A minibinder against leucine-rich repeat-containing protein 51

The starting design is a 63-residue minibinder that lays two helices against a largely hydrophobic patch on leucine-rich repeat-containing protein 51 from Polyphaga. All structures and binding effects here are predicted by computer, not measured.

Target sequence: MGKSTEFENVDLNSNERICLDTSLPADYSFQRLTALKAMGVEAARGIRIGSVPERGSTKKKLLTRSLWLNNNKLKNIQNLDAIVESVLEVPAQLSWLDFSFNYIKDIDESILKYTNLKIVYFHGNCISKFSEVIKLRKLKHLKTVTFHGNPISNVPLYRVSIMWMLPQEYVLRNNIENVITTNNIFYPVLK

Starting design: SLLGLFKAYLSYIKSYSDKEEAKKQYEKLYKVALELFEFAEDKEEGEKAFEYFKENAKKILYS

The binder's first helix sets Leu2, Leu5, Tyr9 and Tyr12 along the target's Trp164, Ser161, Val160, Leu157 and Pro156. Its second helix covers target Pro156 with Lys28 and Leu29, then runs past target Phe130 with Val32, Glu35 and Leu36, while Phe39 reaches target Ser131 and Ile134. Below, residues numbered under 64 are the binder's and higher ones the target's. Each trial alters the incumbent, the best design so far.

Problem 1. Leu2 touches target Trp164, Val32 touches Phe130, and Leu36 meets both plus Met165. If you try L2F, V32P and L36K, what binding outcome do you anticipate?

Solution. A large predicted decline, with no reliable docking. Proline probably disrupts the second helix, and lysine brings charge into a hydrophobic contact.

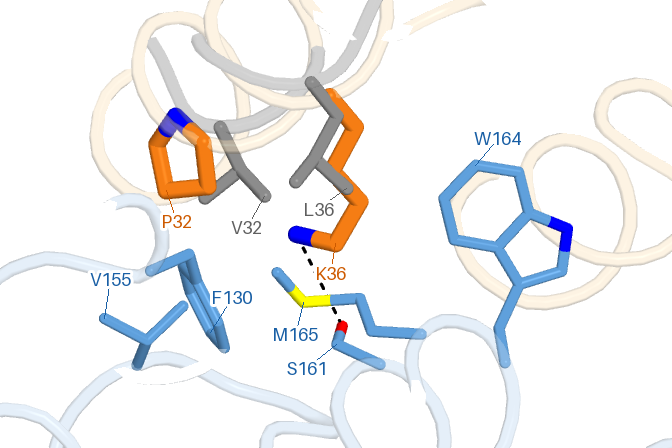
L36K and V32P near target Phe130, Trp164 and Met165, with old side chains gray, new ones orange and target residues blue. The close-ups each come from a single predicted structure, whose polar contacts are dashed; some don't hold up in repeat predictions, and the text doesn't count them.

Problem 2. Tyr9 touches target Leu157 and hydrogen-bonds to Ser161, Tyr12 covers Pro156 and Leu157, and Leu29 meets Pro156. Suppose Y9E, Y12F and L29F are present. Is this a poorer binder?

Solution. Yes, a far poorer one by prediction, and its placement is uncertain. Glutamate beside nonpolar Leu157 is a plausible cause, though not isolated.

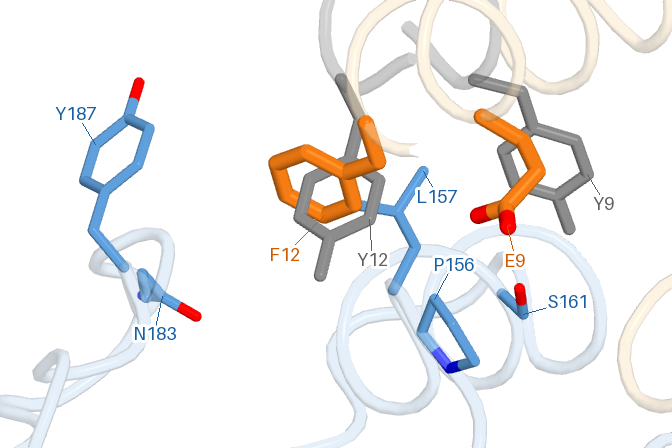
Y12F and Y9E near target Pro156, Leu157 and Ser161.

Problem 3. Ala8 grazes target Leu157, Tyr9 contacts Leu157 and Ser161, and Val32 meets Phe130. Is the A8V, Y9L, V32L variant an improvement?

Solution. No, it is a predicted step backward. Val8 still grazes Leu157, Leu9 keeps Leu157 without the hydrogen bond, and Leu32 adds Ser161. Leu36 gains Ser161 and Phe39 gains Phe130 and a backbone bond to Arg137, but Glu35 and Leu36 lose their hold on Phe130. The bulkier Leu32 may displace the helix.

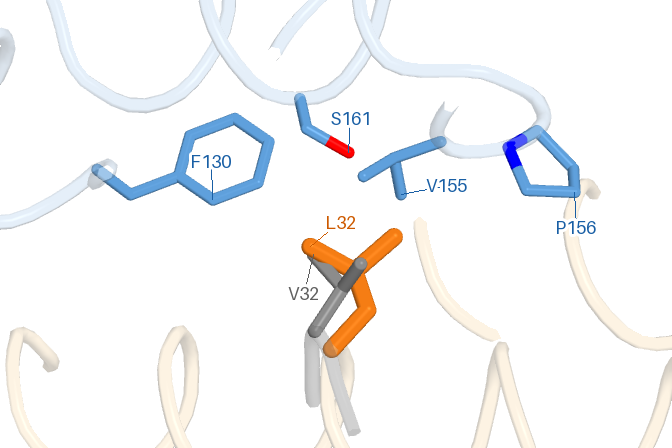
V32L near target Phe130, Val155 and Ser161.

Problem 4. Leu2 rests on target Trp164, Tyr9 on Leu157, and Phe39 on Ser131 and Ile134. Compared with the incumbent, do L2M, Y9K and F39L improve binding?

Solution. No, predicted binding declines sharply, and no clear binding mode emerges. Charge at position 9 is again a suspect.

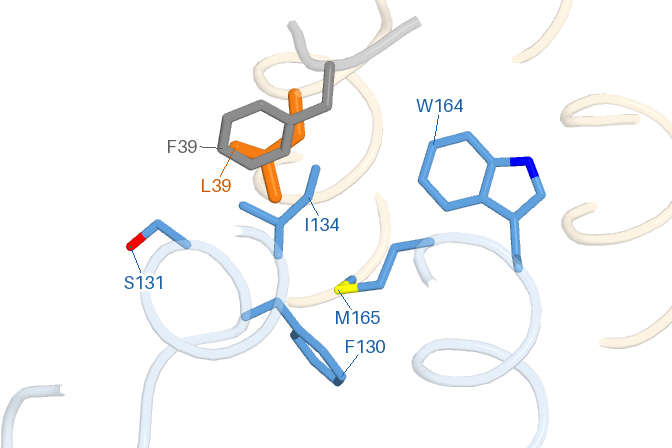
F39L near target Phe130, Ser131 and Ile134.

Problem 5. Leu29 touches target Pro156, and Val32 touches Phe130. Up, down or flat: binding after L29H and V32L?

Solution. Far down, as modelled, without a dependable fit. Polar histidine may suit the proline ring poorly, and leucine may crowd position 32.

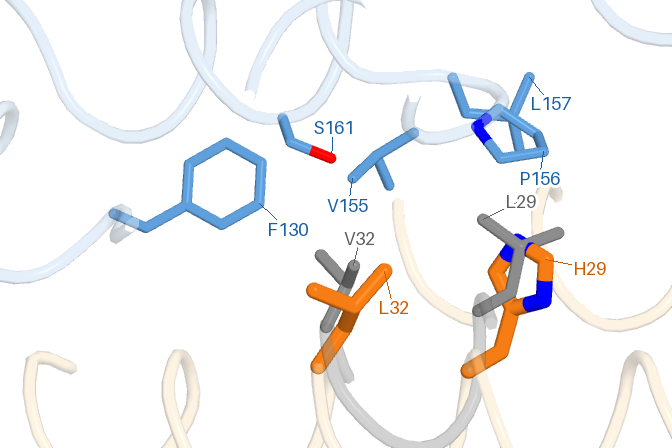
V32L and L29H near target Phe130 and Pro156.

Problem 6. Tyr9 contacts target Leu157 and Ser161, while Tyr16, in a loop, has no lasting contact. What do you anticipate from Y9F and Y16F?

Solution. A predicted improvement, and both replacements join the incumbent. Phe9 keeps Leu157 but loses the Ser161 hydrogen bond, Phe16 stays off the target, and Phe39 gains Met165. The ring at position 9 seems to matter more than its hydroxyl, although either replacement could explain the gain.

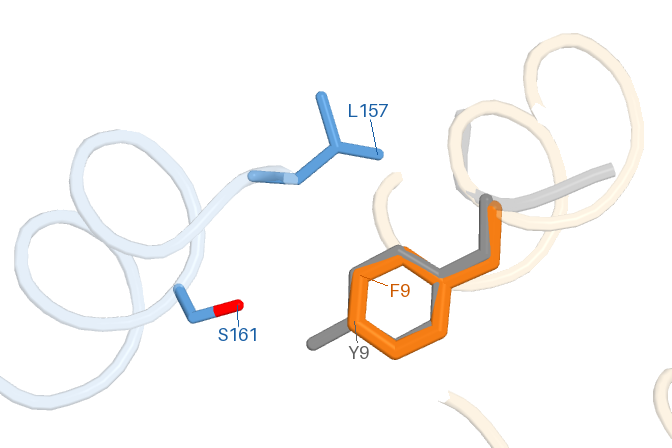
Y9F near target Leu157 and Ser161.

Problem 7. Leu5 lies against target Val160, Ser161 and Trp164. Glu35 now hydrogen-bonds to the backbone of Phe130 and Ser131, and Phe39 spans Phe130, Ser131, Ile134, Trp164 and Met165, its backbone bonding to Arg137. Do L5R, E35D and F39L make a poorer binder?

Solution. Yes, much poorer by prediction, with no trustworthy pose. Arginine probably suits Leu5's hydrophobic site badly, and aspartate may fall short of the backbone.

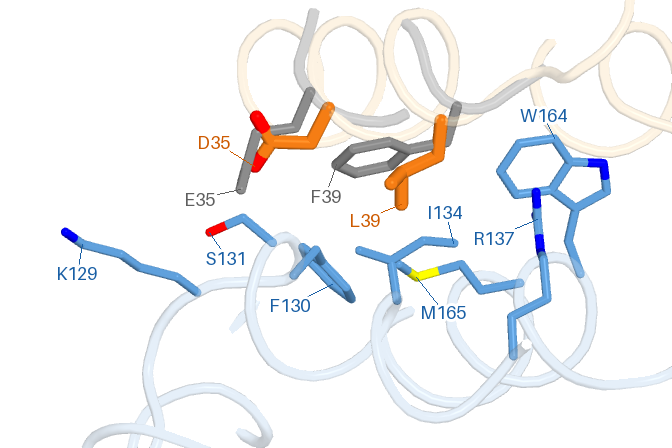
F39L and E35D near target Phe130, Ser131 and Ile134, with the variant laid onto the earlier design's pose.

Problem 8. Leu2 touches target Trp164, Leu36 sits among Phe130, Ser161, Trp164 and Met165, and Glu38 has no regular partner. Is the L2I, L36Y, E38Y variant an improvement?

Solution. No, it is a long predicted step backward, and docking is unresolved. Tyrosine may be too large for Leu36's enclosed site.

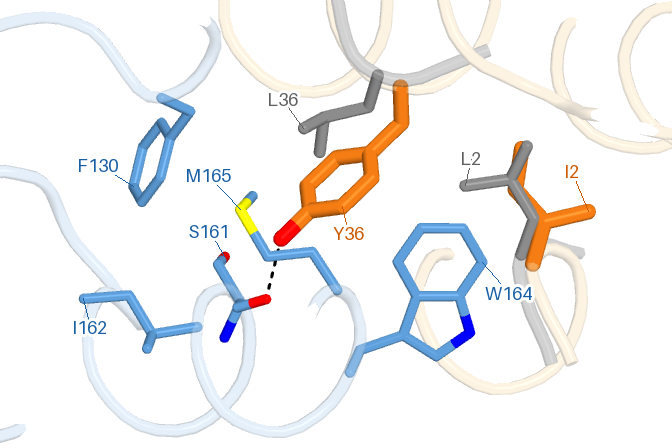
L36Y and L2I near target Phe130, Trp164 and Met165.

Problem 9. Phe9 meets target Leu157, while Lys28 and Leu29 meet Pro156. Does the F9E, K28L, L29I version bind better than the incumbent?

Solution. No, computed binding declines steeply, with no settled position. As in trials 2 and 4, charge at position 9 may be responsible.

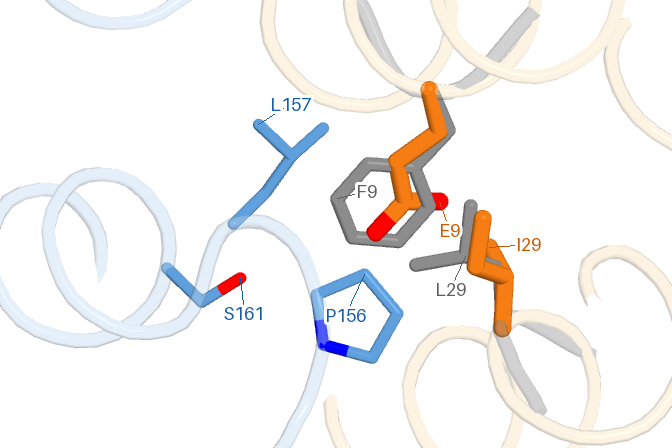
F9E and L29I near target Pro156 and Leu157, with the variant laid onto the earlier design's pose.

Problem 10. Tyr12 covers target Pro156 and Leu157, and Glu35 bonds to the backbone of Phe130 and Ser131. Up, down or flat after Y12F and E35D?

Solution. Far down, by prediction. Phe12 keeps tyrosine's contacts, but Asp35 loses hold of the target. Being one carbon shorter than glutamate, it probably cannot reach the backbone.

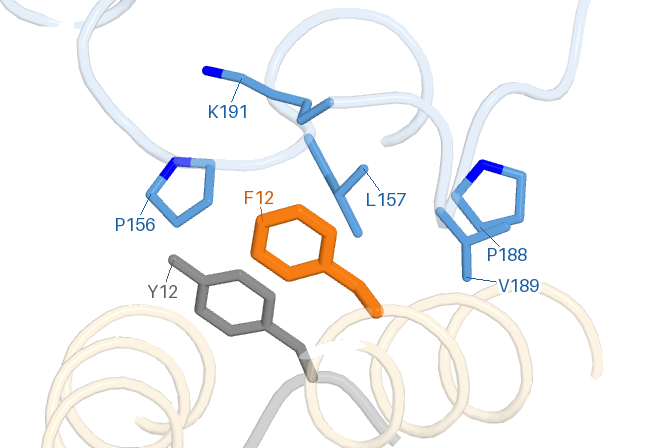
Y12F near target Pro156 and Leu157.

Problem 11. Val32 touches target Phe130 and Val155, Phe37 has no stable contact, and Phe39 spreads from Phe130 to Met165. What do you anticipate from V32S, F37K and F39L?

Solution. A predicted improvement, and all three carry forward. Ser32 only brushes its neighbors, Lys37 stays clear, Leu39 keeps just Phe130, Ser131 and Ile134, and Leu36 loses Met165. These thinner contacts do not explain the gain. F39L appeared in trials 4 and 7, so its companions probably drove those declines.

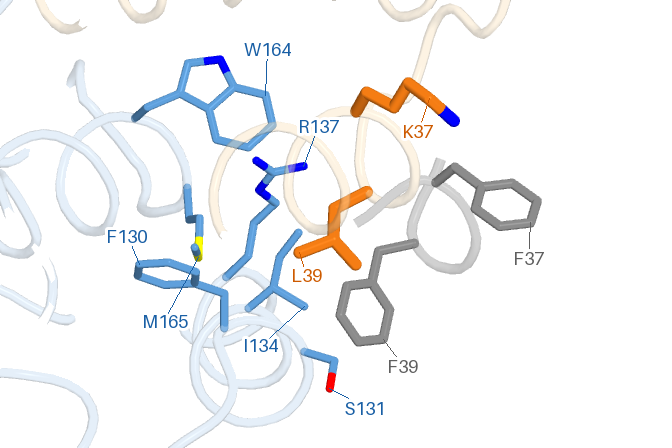
F39L and F37K, with target Phe130, Ser131 and Ile134.

Problem 12. Leu36 touches target Phe130 and Trp164, Leu39 meets Phe130, Ser131 and Ile134, and Ala40 grazes Trp164. Suppose L36M, L39S and A40F are present. Is this a poorer binder?

Solution. Yes, far poorer as modelled. Met36 trades Trp164 for Met165, Ser39 loses Phe130, and Phe40 only skims Ile134. Ser32 gains Phe130, but Leu2 leaves Trp164 and Glu35 loses its Ser131 bond and its packing against Phe130. Uncovering the target's aromatic rings is the likely cost.

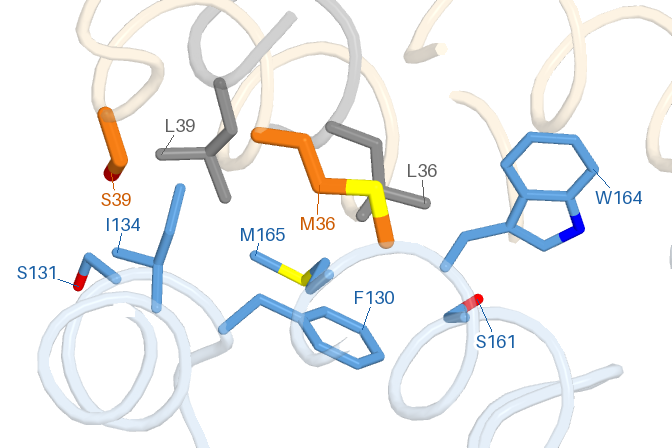
L39S and L36M near target Phe130, Ile134 and Trp164.

Problem 13. Lys28 touches target Pro156, Glu35 holds the Phe130 and Ser131 backbone, and Leu36 bridges Phe130 and Trp164. Is the K28Y, E35D, L36A variant an improvement?

Solution. No, it is a major predicted setback, with no convincing placement. Shortening residues 35 and 36 plausibly sacrifices both hydrogen bonds and hydrophobic packing.

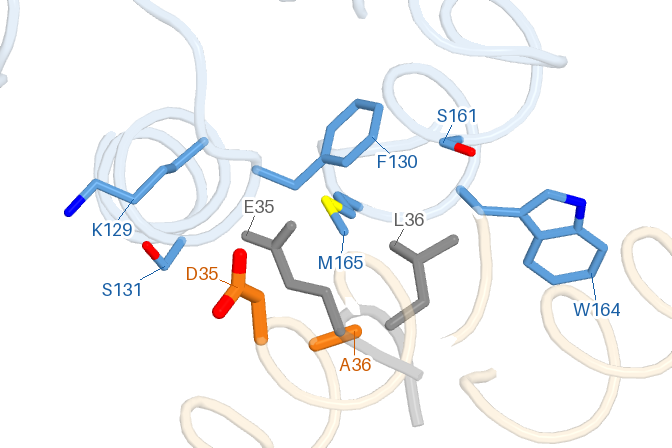
E35D and L36A near target Phe130, Ser131 and Trp164.

Problem 14. Phe6 has no consistent target contact, while Glu35 bonds to the Phe130 and Ser131 backbone. Do F6W and E35D improve on the incumbent's binding?

Solution. No, predicted binding falls greatly. Neither new residue holds the target. The echo of trial 10 points to aspartate's short reach, though Trp6 could disturb the binder's fold.

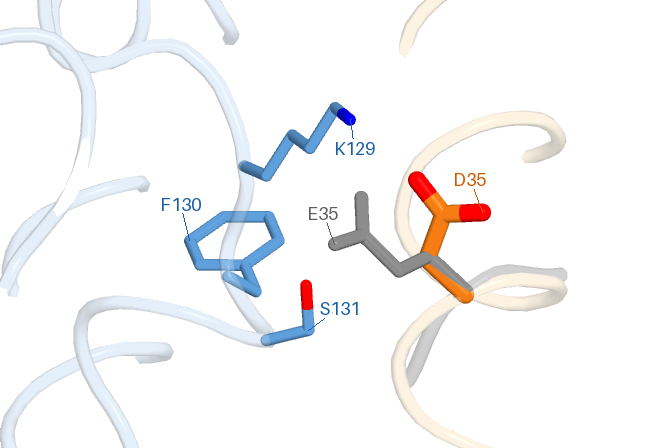
E35D near target Lys129, Phe130 and Ser131.

Problem 15. From the same Phe6, off the interface, and Glu35, bonded to the target backbone: up, down or flat after F6I and E35N?

Solution. Far down, as computed. Ile6 stays off the target, Asn35 merely grazes Phe130, and Leu36 loses Phe130. Asparagine is short and uncharged, so it probably cannot reproduce glutamate's bonds.

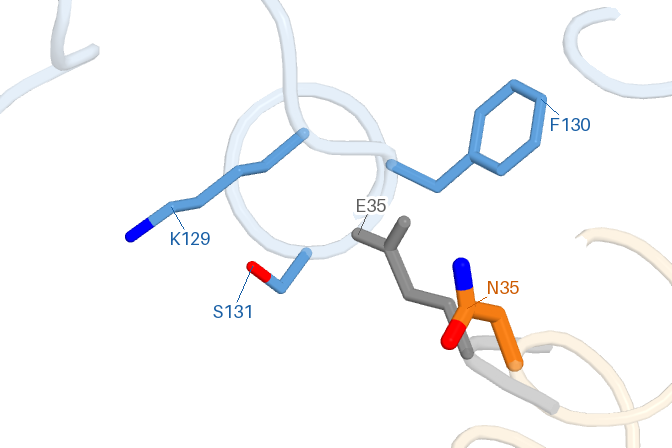
E35N near target Lys129, Phe130 and Ser131.

Problem 16. Leu5 meets target Val160, Ser161 and Trp164, Phe6 has no steady partner, and Glu35 grips the target backbone. What do you anticipate from L5F, F6M and E35M?

Solution. A large predicted decline, with the pose in doubt. Methionine has length but no carboxylate to accept those hydrogen bonds, and Phe5 may crowd its site.

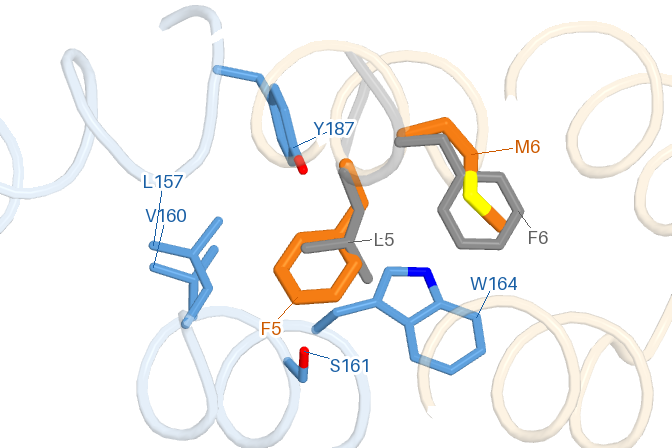
L5F and F6M near target Val160, Ser161 and Trp164, with the variant laid onto the earlier design's pose.

Problem 17. Tyr12 covers target Pro156 and Leu157, and Leu29 touches Pro156. Suppose Y12D and L29I are present. Is this a poorer binder?

Solution. Yes, much poorer by prediction. Ile29 keeps Pro156, but Asp12 retains only Leu157. A small charged group is probably poor cover for this nonpolar loop.

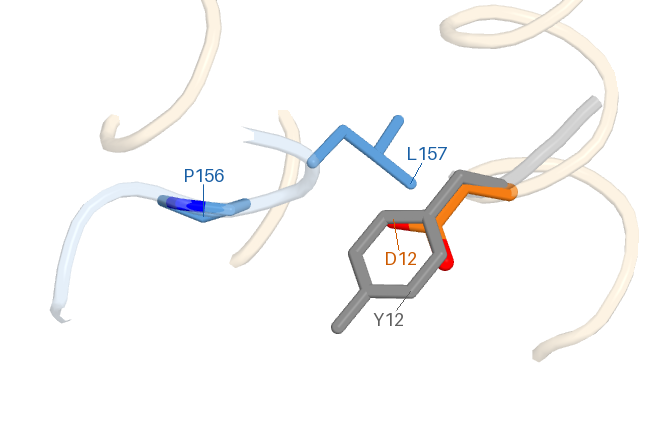
Y12D near target Pro156 and Leu157.

Problem 18. Ala8 now touches target Tyr187, Lys28 meets Pro156, and Leu34 has no persistent contact. Is the A8I, K28L, L34K variant an improvement?

Solution. Yes, a predicted improvement, and all three are kept. Ile8 leaves Tyr187 and brushes Leu157 and Val160, Leu28 stays on Pro156, and Lys34 remains off the target. Leucine may suit the proline ring better, and lysine an exposed position, but no replacement is isolated.

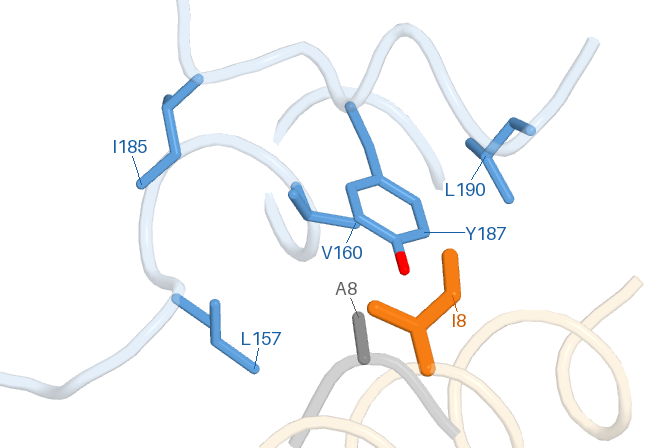
A8I near target Leu157, Val160 and Tyr187.

This incumbent is the best design overall, predicted to bind far better than the start, with a confidently modelled interface. It carries A8I, Y9F, Y16F, K28L, V32S, L34K, F37K and F39L.

Final design: SLLGLFKIFLSYIKSFSDKEEAKKQYELLYKSAKELKELAEDKEEGEKAFEYFKENAKKILYS

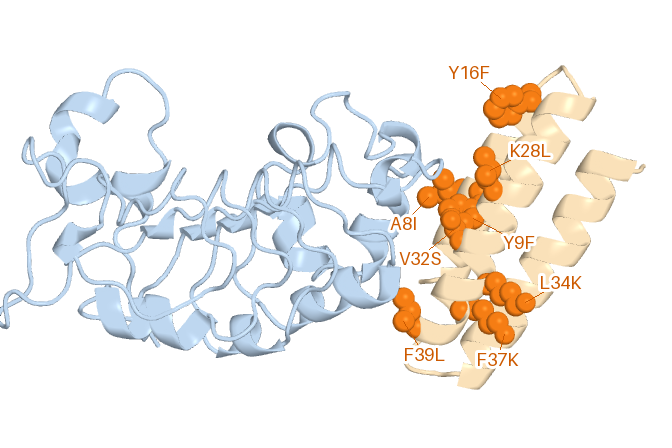
The final complex, with the target pale blue, the binder pale orange and side chains that differ from the start as orange spheres.

The predictions favor hydrophobic cover for this target, though every trial combines replacements and individual preferences are inferred. Binder Leu2, Leu5, Leu36 and Leu39 gather around target Trp164, with the last two also on Phe130. The target's Pro156 and Leu157 loop suits aromatic rings at binder positions 9 and 12 and leucines at 28 and 29. The main polar anchor appears to be binder Glu35, whose carboxylate reaches the backbone of target Phe130 and Ser131. Binder Glu41 also forms a salt bridge with target Arg137, which no trial tests.

The predictions argue against replacing Glu35, placing charge at binder positions 5, 9, 12 or 36, putting leucine or proline at 32, and greatly shrinking residue 36 or 39 or enlarging residue 36.